Interviewer: The target is a bacterial HTH hxlR-type domain-containing protein.

Target sequence: MNRTDIQNGSYADCPIRMILARISDKWSILTLFTLTQAPVMRFNELQKTIPDISQKMLTVTLRTLEEDGLVKRQIYAQVPPKVEYSLTDRAMSLLPHINSLISWAQENMDDIINDRKTRRGK

Starting minibinder: MSEEIMRKLLRAVKKGDRDELAAGFDQLADAAGEFAQSKEDQEKLLKLLKKVLKNLSPEFEEEKEELEEIIELIEEEIESQ

This is the structural model for those sequences.
Amino acid sequence: MNRTDIQNGSYADCPIRMILARISDKWSILTLFTLTQAPVMRFNELQKTIPDISQKMLTVTLRTLEEDGLVKRQIYAQVPPKVEYSLTDRAMSLLPHINSLISWAQENMDDIINDRKTRRGK
Amino acid sequence: MSEEIMRKLLRAVKKGDRDELAAGFDQLADAAGEFAQSKEDQEKLLKLLKKVLKNLSPEFEEEKEELEEIIELIEEEIESQ
């Protein structure tokens, strides 16, 4: 094993790690689900729809999702110029799995929280 | 058009930050789409975009080409009025 393999993250390039990082990010998940509400959305529409998200956080979130191939940014050269965001096919295939995880959480988290309180209260 | 958006965009250009440049342009496009109805507003947008183009670093070749196309279209729109 050489230094280049470790630095390039070849051992750590597991697809599961990358996906878990995305679904663990509150803003990434909220942005993905917000984009299901319309065929395309513009930056200001996204910011208005996701309350509490800052412009900087939405900027970073959209960039990350675009780099992962989950969001498409389309620019239209027109007057005035227009930029639209939409979900890719990859994102559309991912969302049912995220919904399944959310359903599991809804069924289990009250019990998990109660168990935690019992153990911490000791 | 918000002076805050213009300031952010010009700062992104000065820093050479591609992600902030893209975000600044997106915010500018949204604002212009809602409020850039007059020739005067189009002239303001044109001046800003020309300033951005002039100050972009050489490595932003694709962005420059896109911006040149948009600038040309705005000039044609203004001239038709």

Every structure and outcome here comes from computation, with no measured affinities behind it.

The first trial makes A23S in the binder's helix 2, with E66D and I74V in helix 4. The starting design has no reliable placement, so their contacts are unknown. Does predicted binding go down?

Designer: Yes, it drops. The placement stays uncertain, so contacts can't explain why. We keep the starting design.

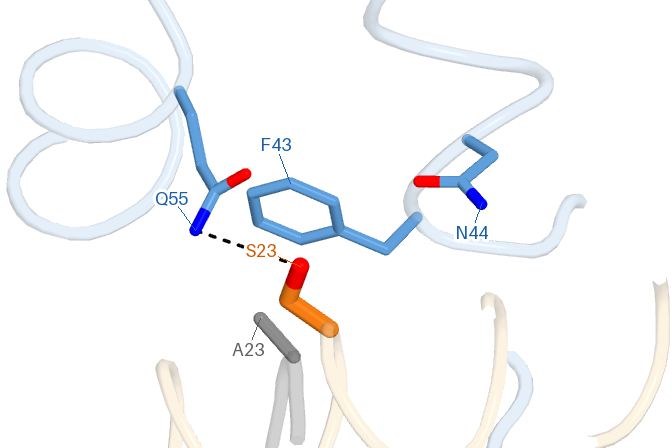
A23S near target F43, N44 and Q55, with the old binder laid onto the new pose; in close-ups the old side chain is gray, the new one orange and target residues blue. Each close-up shows one of several predicted models, with close polar atoms joined by dashes; the text follows the consensus of the predictions, so the two can differ.

Interviewer: Is predicted binding worse or better with Q27T, in helix 2, again without known contacts?

Designer: Worse. Threonine's branched side chain generally suits helices less than glutamine's, but without a trustworthy pose that is only a guess.

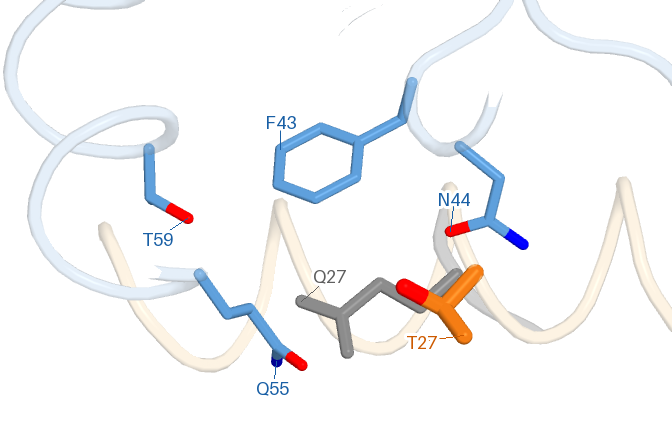
Q27T with target F43, N44, Q55 and T59.

Interviewer: A22, on the same helix, has no established partners either. Does A22Q reduce predicted affinity?

Designer: No, it raises it, and this becomes the best design so far. A credible pose appears, with Q22 hydrogen-bonding to target R63 and E66 and resting against R73. The long amide side chain probably anchors the helix to polar groups that alanine cannot reach.

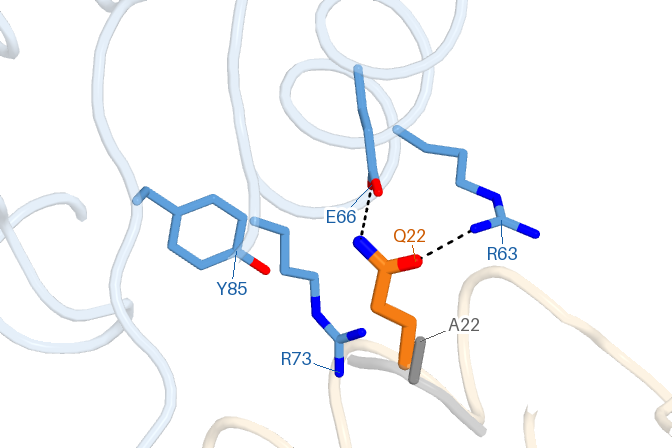
A22Q with target R63, E66, R73 and Y85.

Interviewer: Binder D26 lies against target F43, V83 and Y85, forming a salt bridge with R73 and a hydrogen bond with Y85. Is D26N a gain-of-affinity edit?

Designer: No, it reduces predicted affinity, and the pose becomes uncertain. Asparagine has nearly the same shape but no charge, which suggests that the salt bridge matters.

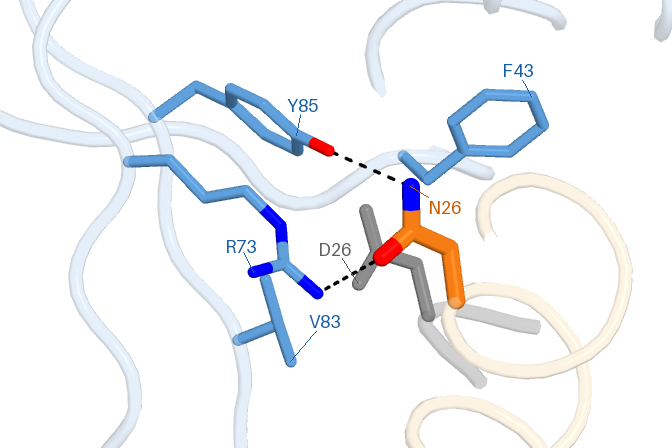
D26N with target F43, R73, V83 and Y85.

Interviewer: Next come R18D, D26G and L73D. Binder R18 presses against the similarly charged target R63, D26 bridges to target R73, and L73 touches target A77. Beneficial, detrimental or neutral?

Designer: Strongly detrimental in the prediction, with no dependable pose. Any relief of repulsion at position 18 fails to compensate. Glycine removes the salt bridge and tends to loosen helices, though the three edits can't be separated.

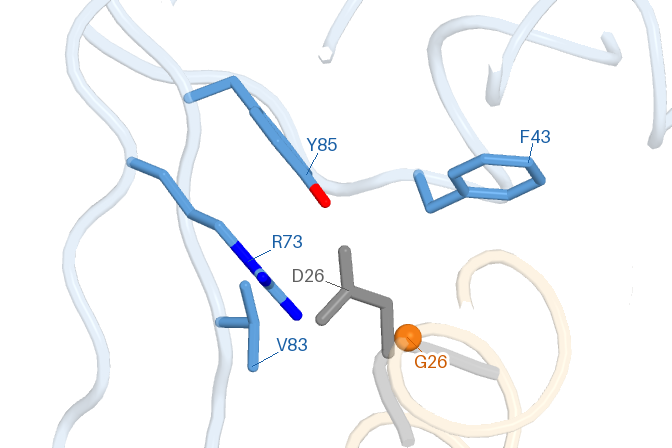
D26G with target F43, R73, V83 and Y85.

Interviewer: Binder A29 sits against target P81, L45 in helix 3 grazes P80 and P81, and I70 in helix 4 contacts A77 and P81. Would ordering A29N, L45I and I70F give me a better binder?

Designer: No, a much worse one is predicted, and its placement is unclear. All three face the target's proline-rich loop, where added bulk or polarity may fit poorly.

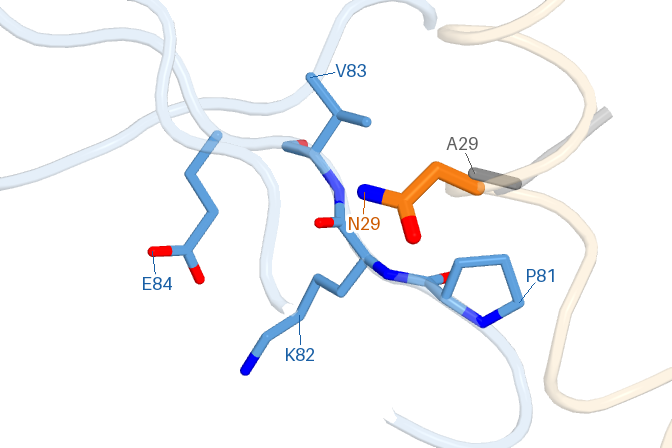
A29N with target P81, K82, V83 and E84, the variant laid onto the earlier design's pose.

Interviewer: Binder D19 forms a salt bridge with target R63. Q27 touches target F43 and hydrogen-bonds to Q55, while L67 has no consistent partner. If I introduce D19Y, Q27N and L67I, does binding go down?

Designer: No, predicted binding goes up sharply, and all three carry forward. Y19 spreads across target T59, V60 and R63, N27 keeps the glutamine's partners, and I67 stays off the interface. Q22 trades its hydrogen bond to target E66 for one to Y85. Covering the partly nonpolar patch may be worth more than the lost salt bridge, but no edit is isolated.

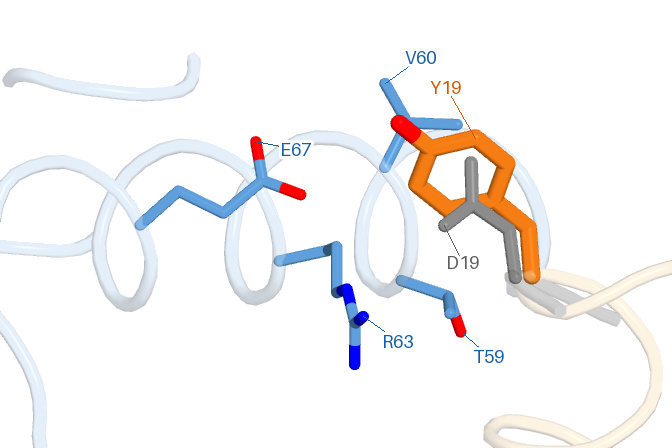
D19Y with target T59, V60, R63 and E67.

Interviewer: Now N27Q and L73V. Binder N27 meets target F43 and hydrogen-bonds to Q55, while L73 brushes target A77, Q78 and V79. Is binding worse or better?

Designer: Worse, as modelled. Q27 touches F43 and Q55 without the hydrogen bond, and V73 rests on A77 and Q78. The shorter amide may fit better at 27, although valine could share the blame.

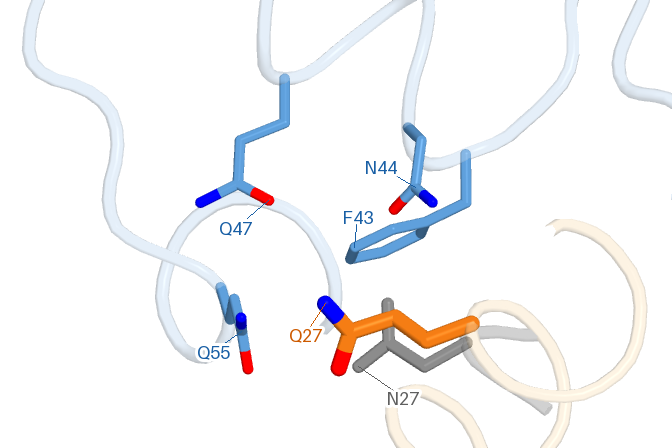
N27Q with target F43, N44, Q47 and Q55.

Interviewer: Binder Q22 contacts target T59 and R73 and hydrogen-bonds to Y85; L45 just reaches target P81. Do Q22N and L45T reduce affinity?

Designer: Yes, predicted affinity falls steeply and the pose is no longer reliable. Asparagine may be too short to reach Y85, and threonine may weaken the binder's own packing.

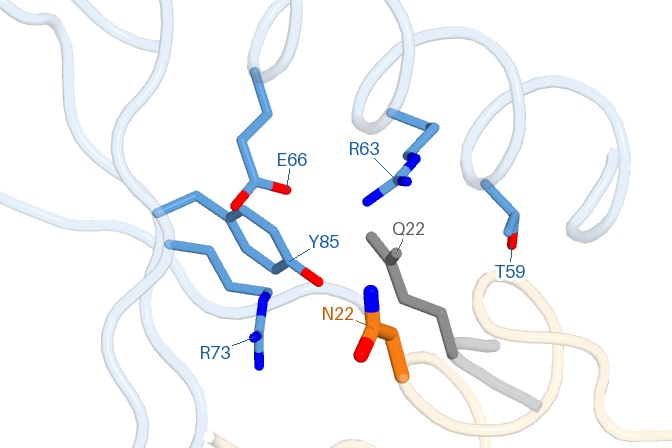
Q22N with target T59, R63, E66, R73 and Y85.

Interviewer: Binder A23 only skims target T59. Is A23L a gain-of-affinity edit?

Designer: No, predicted affinity is essentially unchanged, so we keep alanine. Leucine reaches target F43, Q55 and T59, and binder A29 picks up target K82 and V83, but N27 loses F43. The gains and the loss may cancel.

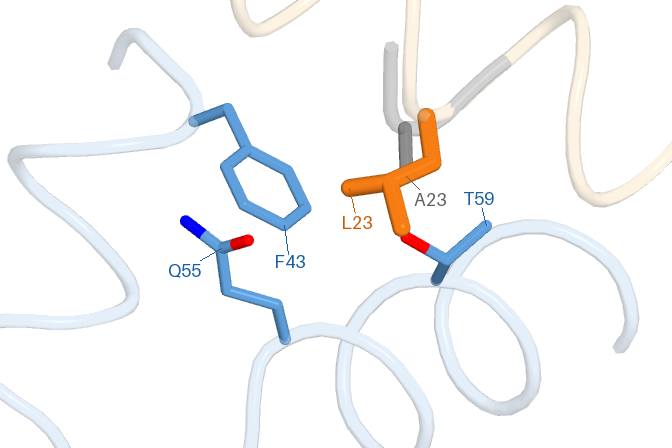
A23L with target F43, Q55 and T59.

Interviewer: Choose a label for Q22A with N27F. These replace the binder amides that hydrogen-bond to target Y85 and Q55, respectively.

Designer: Detrimental, by a wide predicted margin. The binder shifts: A22 lands on target V83, F27 hardly reaches N44, and Y19 leaves V60. New salt bridges, from binder D17 to target R63 and binder R18 to target E66, don't rescue it. The two amides probably help set the helix's position.

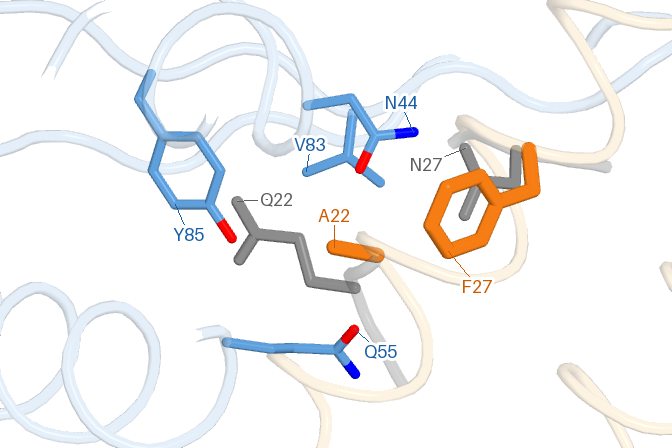
Q22A and N27F with target N44, Q55, V83 and Y85, the old binder laid onto the new pose.

Interviewer: Binder F25 lies on target P81 and V83, and I74 on target V79. Would ordering F25W with I74A give me a better binder?

Designer: No, the prediction is far worse. W25 keeps P81 but loses V83, while A74 still touches V79. Binder I70 also loses P81, and N27 loses F43. Tryptophan may crowd this nonpolar cluster, or alanine may underfill it.

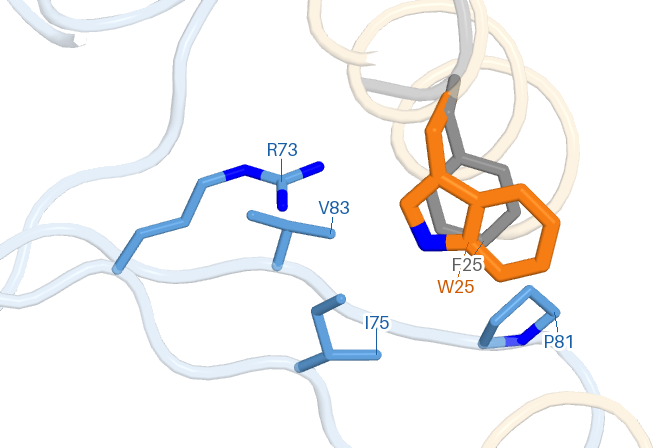
F25W with target R73, I75, P81 and V83.

Interviewer: Q37, in a binder loop, touches target P80. If I introduce Q37L, does binding go down?

Designer: Yes, predicted binding drops. Leucine still touches P80, but binder N27 loses target F43 and D30 loses its hydrogen bond to that residue's backbone. The local contact doesn't explain these more distant changes.

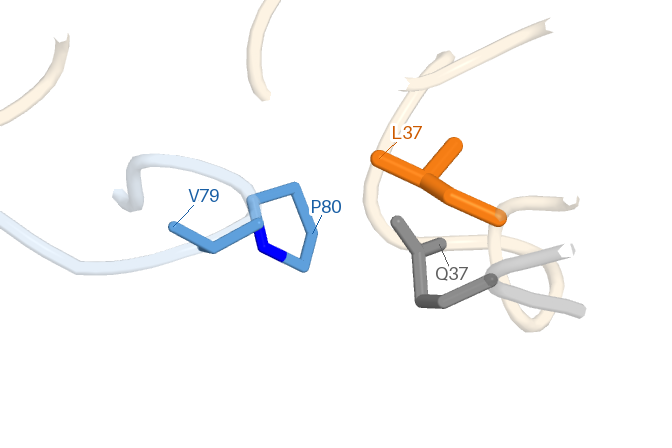
Q37L with target V79 and P80.

Interviewer: Binder Y19 covers target T59, V60 and R63, and L73 lightly meets target A77 through V79. Is binding worse or better with Y19V and L73A?

Designer: Much better in the prediction, making this the best design so far. V19 keeps T59 and V60, and A73 settles against Q78. Smaller side chains may let the helices seat more comfortably, though either edit could be responsible.

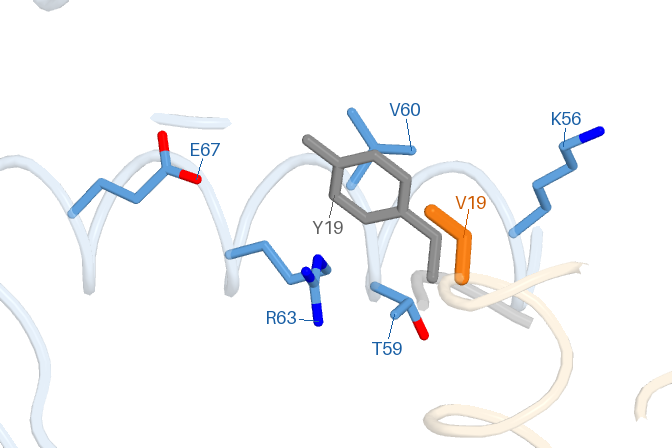
Y19V with target K56, T59, V60, R63 and E67.

Interviewer: With binder V19 on target T59 and V60, and N27 meeting F43 and Q55, do V19D and N27Q reduce affinity?

Designer: Yes, the predicted loss is large. D19 regains the salt bridge with target R63 but leaves V60, and Q22 loses T59. Q27 keeps the hydrogen bond to Q55 this time. That fits a preference for nonpolar contact at 19, though glutamine's extra length may also cost something.

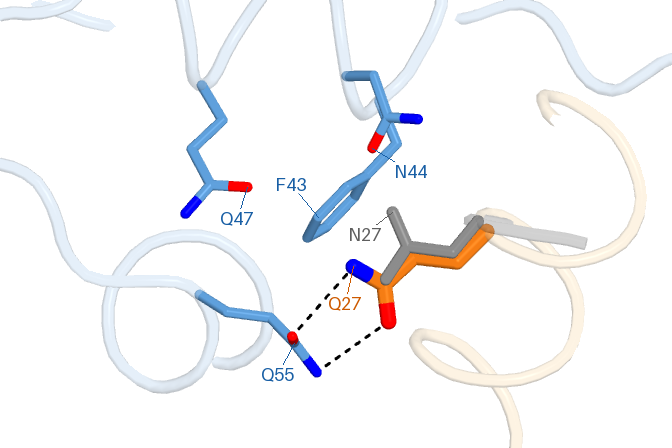
N27Q with target F43, N44, Q47 and Q55.

Interviewer: Binder E20 grazes target K56. Q22 now hydrogen-bonds to target R63 and Y85, and N27 to Q55. Is combining E20G, Q22F and N27I a gain in affinity?

Designer: No, it greatly reduces predicted affinity. G20 has no stable contact, F22 touches only target R63, and I27 rests on F43 and Q55. Neither nonpolar side chain can replace the amides' hydrogen bonds, a likely cost alongside glycine's flexibility.

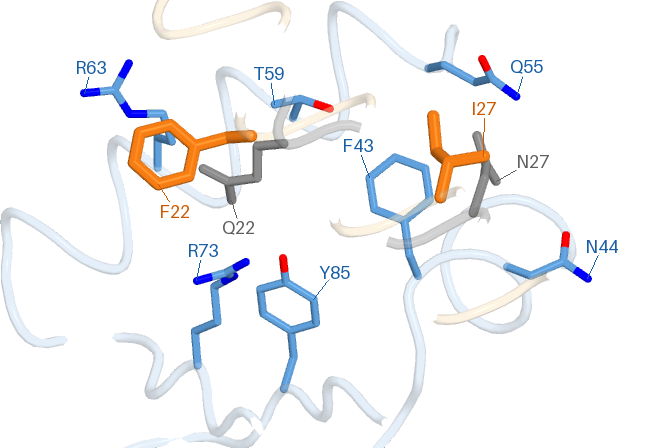
Q22F and N27I with target F43, N44, Q55, T59, R63, R73 and Y85.

Interviewer: Binder A23 skims target F43, Q55 and T59, G33 skims P80, and E77 touches V79. Are A23H, G33S and E77W beneficial, detrimental or neutral?

Designer: Detrimental, as computed. H23 hydrogen-bonds to target Q55 and S33 to R42, while W77 stays on V79. However, binder N27 loses F43 and its bond to Q55, and D30 loses its salt bridge with R42. The newcomers seem to compete for partners that were already well served.

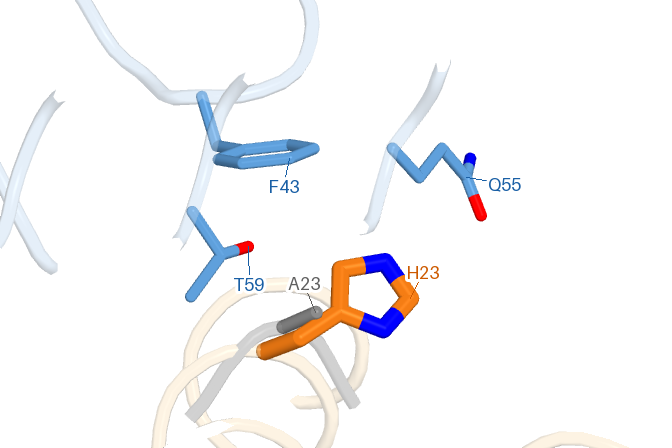
A23H with target F43, Q55 and T59.

Interviewer: Binder Q42, in helix 3, leans on target V79. Would ordering Q42H give me a better binder?

Designer: No, an equivalent one is predicted, so glutamine stays. Histidine makes the same contact, suggesting some tolerance here.

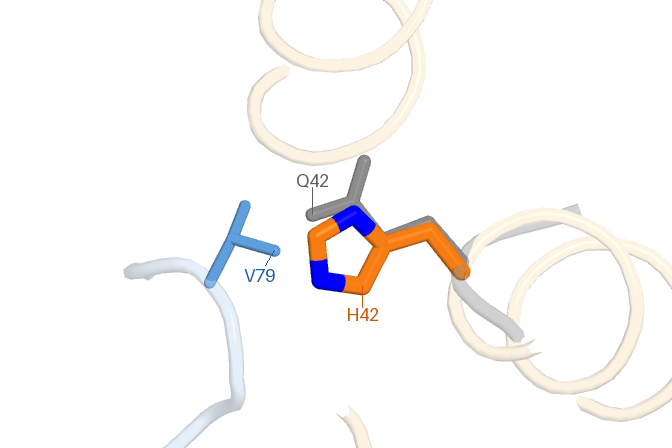
Q42H with target V79.

Interviewer: Binder V19 rests on target T59 and V60, Q22 bonds to R63 and Y85, and A23 lies close to F43, Q55 and T59. If I introduce V19S, Q22D and A23H, does binding go down?

Designer: Yes, predicted binding drops sharply, leaving no trustworthy pose. Serine offers little nonpolar surface, and aspartate may be too short despite the nearby target arginines. Histidine may contribute too.

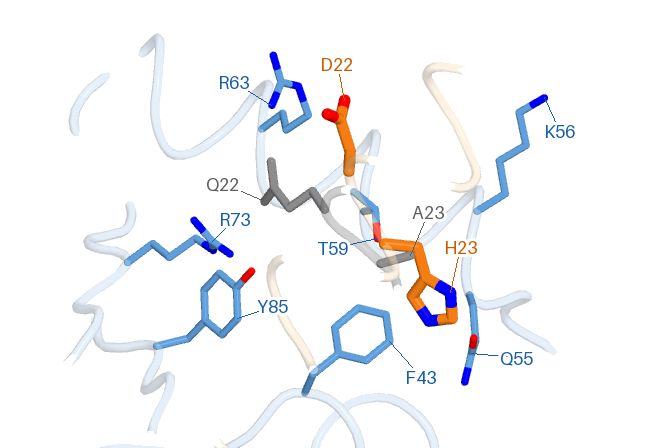
Q22D and A23H with target F43, Q55, K56, T59, R63, R73 and Y85, the variant laid onto the earlier design's pose.

Interviewer: Which design is best overall?

Designer: The one carrying D19V, A22Q, Q27N, L67I and L73A. Its predicted binding is far better than the start's, and its modelled interface is confident.

Final sequence: MSEEIMRKLLRAVKKGDRVELQAGFDNLADAAGEFAQSKEDQEKLLKLLKKVLKNLSPEFEEEKEEIEEIIEAIEEEIESQ

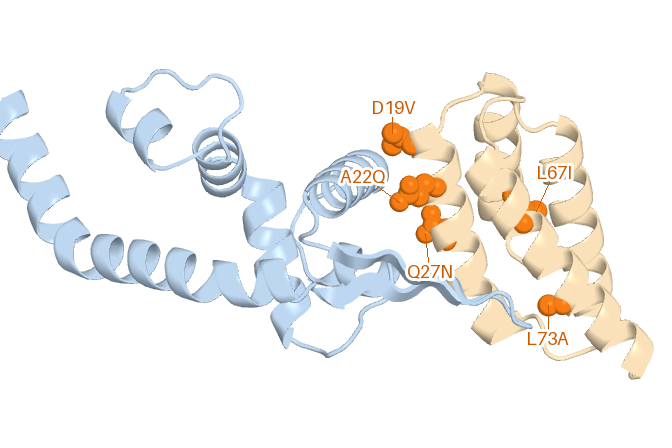
The final complex, with the target pale blue, the binder pale orange and side chains that differ from the start as orange spheres.

Interviewer: What does this target want from a binder?

Designer: The predictions favor polar anchors along the binder's helix 2. Glutamine at 22 reaches target R63 and Y85, and aspartate at 26 pairs with R73 and Y85; single edits support both. Asparagine at 27 meets target F43 and Q55, and a nonpolar residue at 19 covers T59 and V60, though that evidence comes from combined edits. Binder D30, never edited, engages target R42, N44 and the F43 backbone.

Beside these, the predictions favor closely fitting nonpolar residues: binder F25 and A29 on target V83, and L45, I70, A73 and I74 along the target loop from A77 to P81.

They argue against removing the charge at 26, shortening or replacing the amide at 22, putting small polar residues at 19, or adding bulk at 25, 29 and 70, though the last changes were never tested alone. Extra contacts at 23 or 33 bring no predicted gain in these trials, probably because they displace existing ones.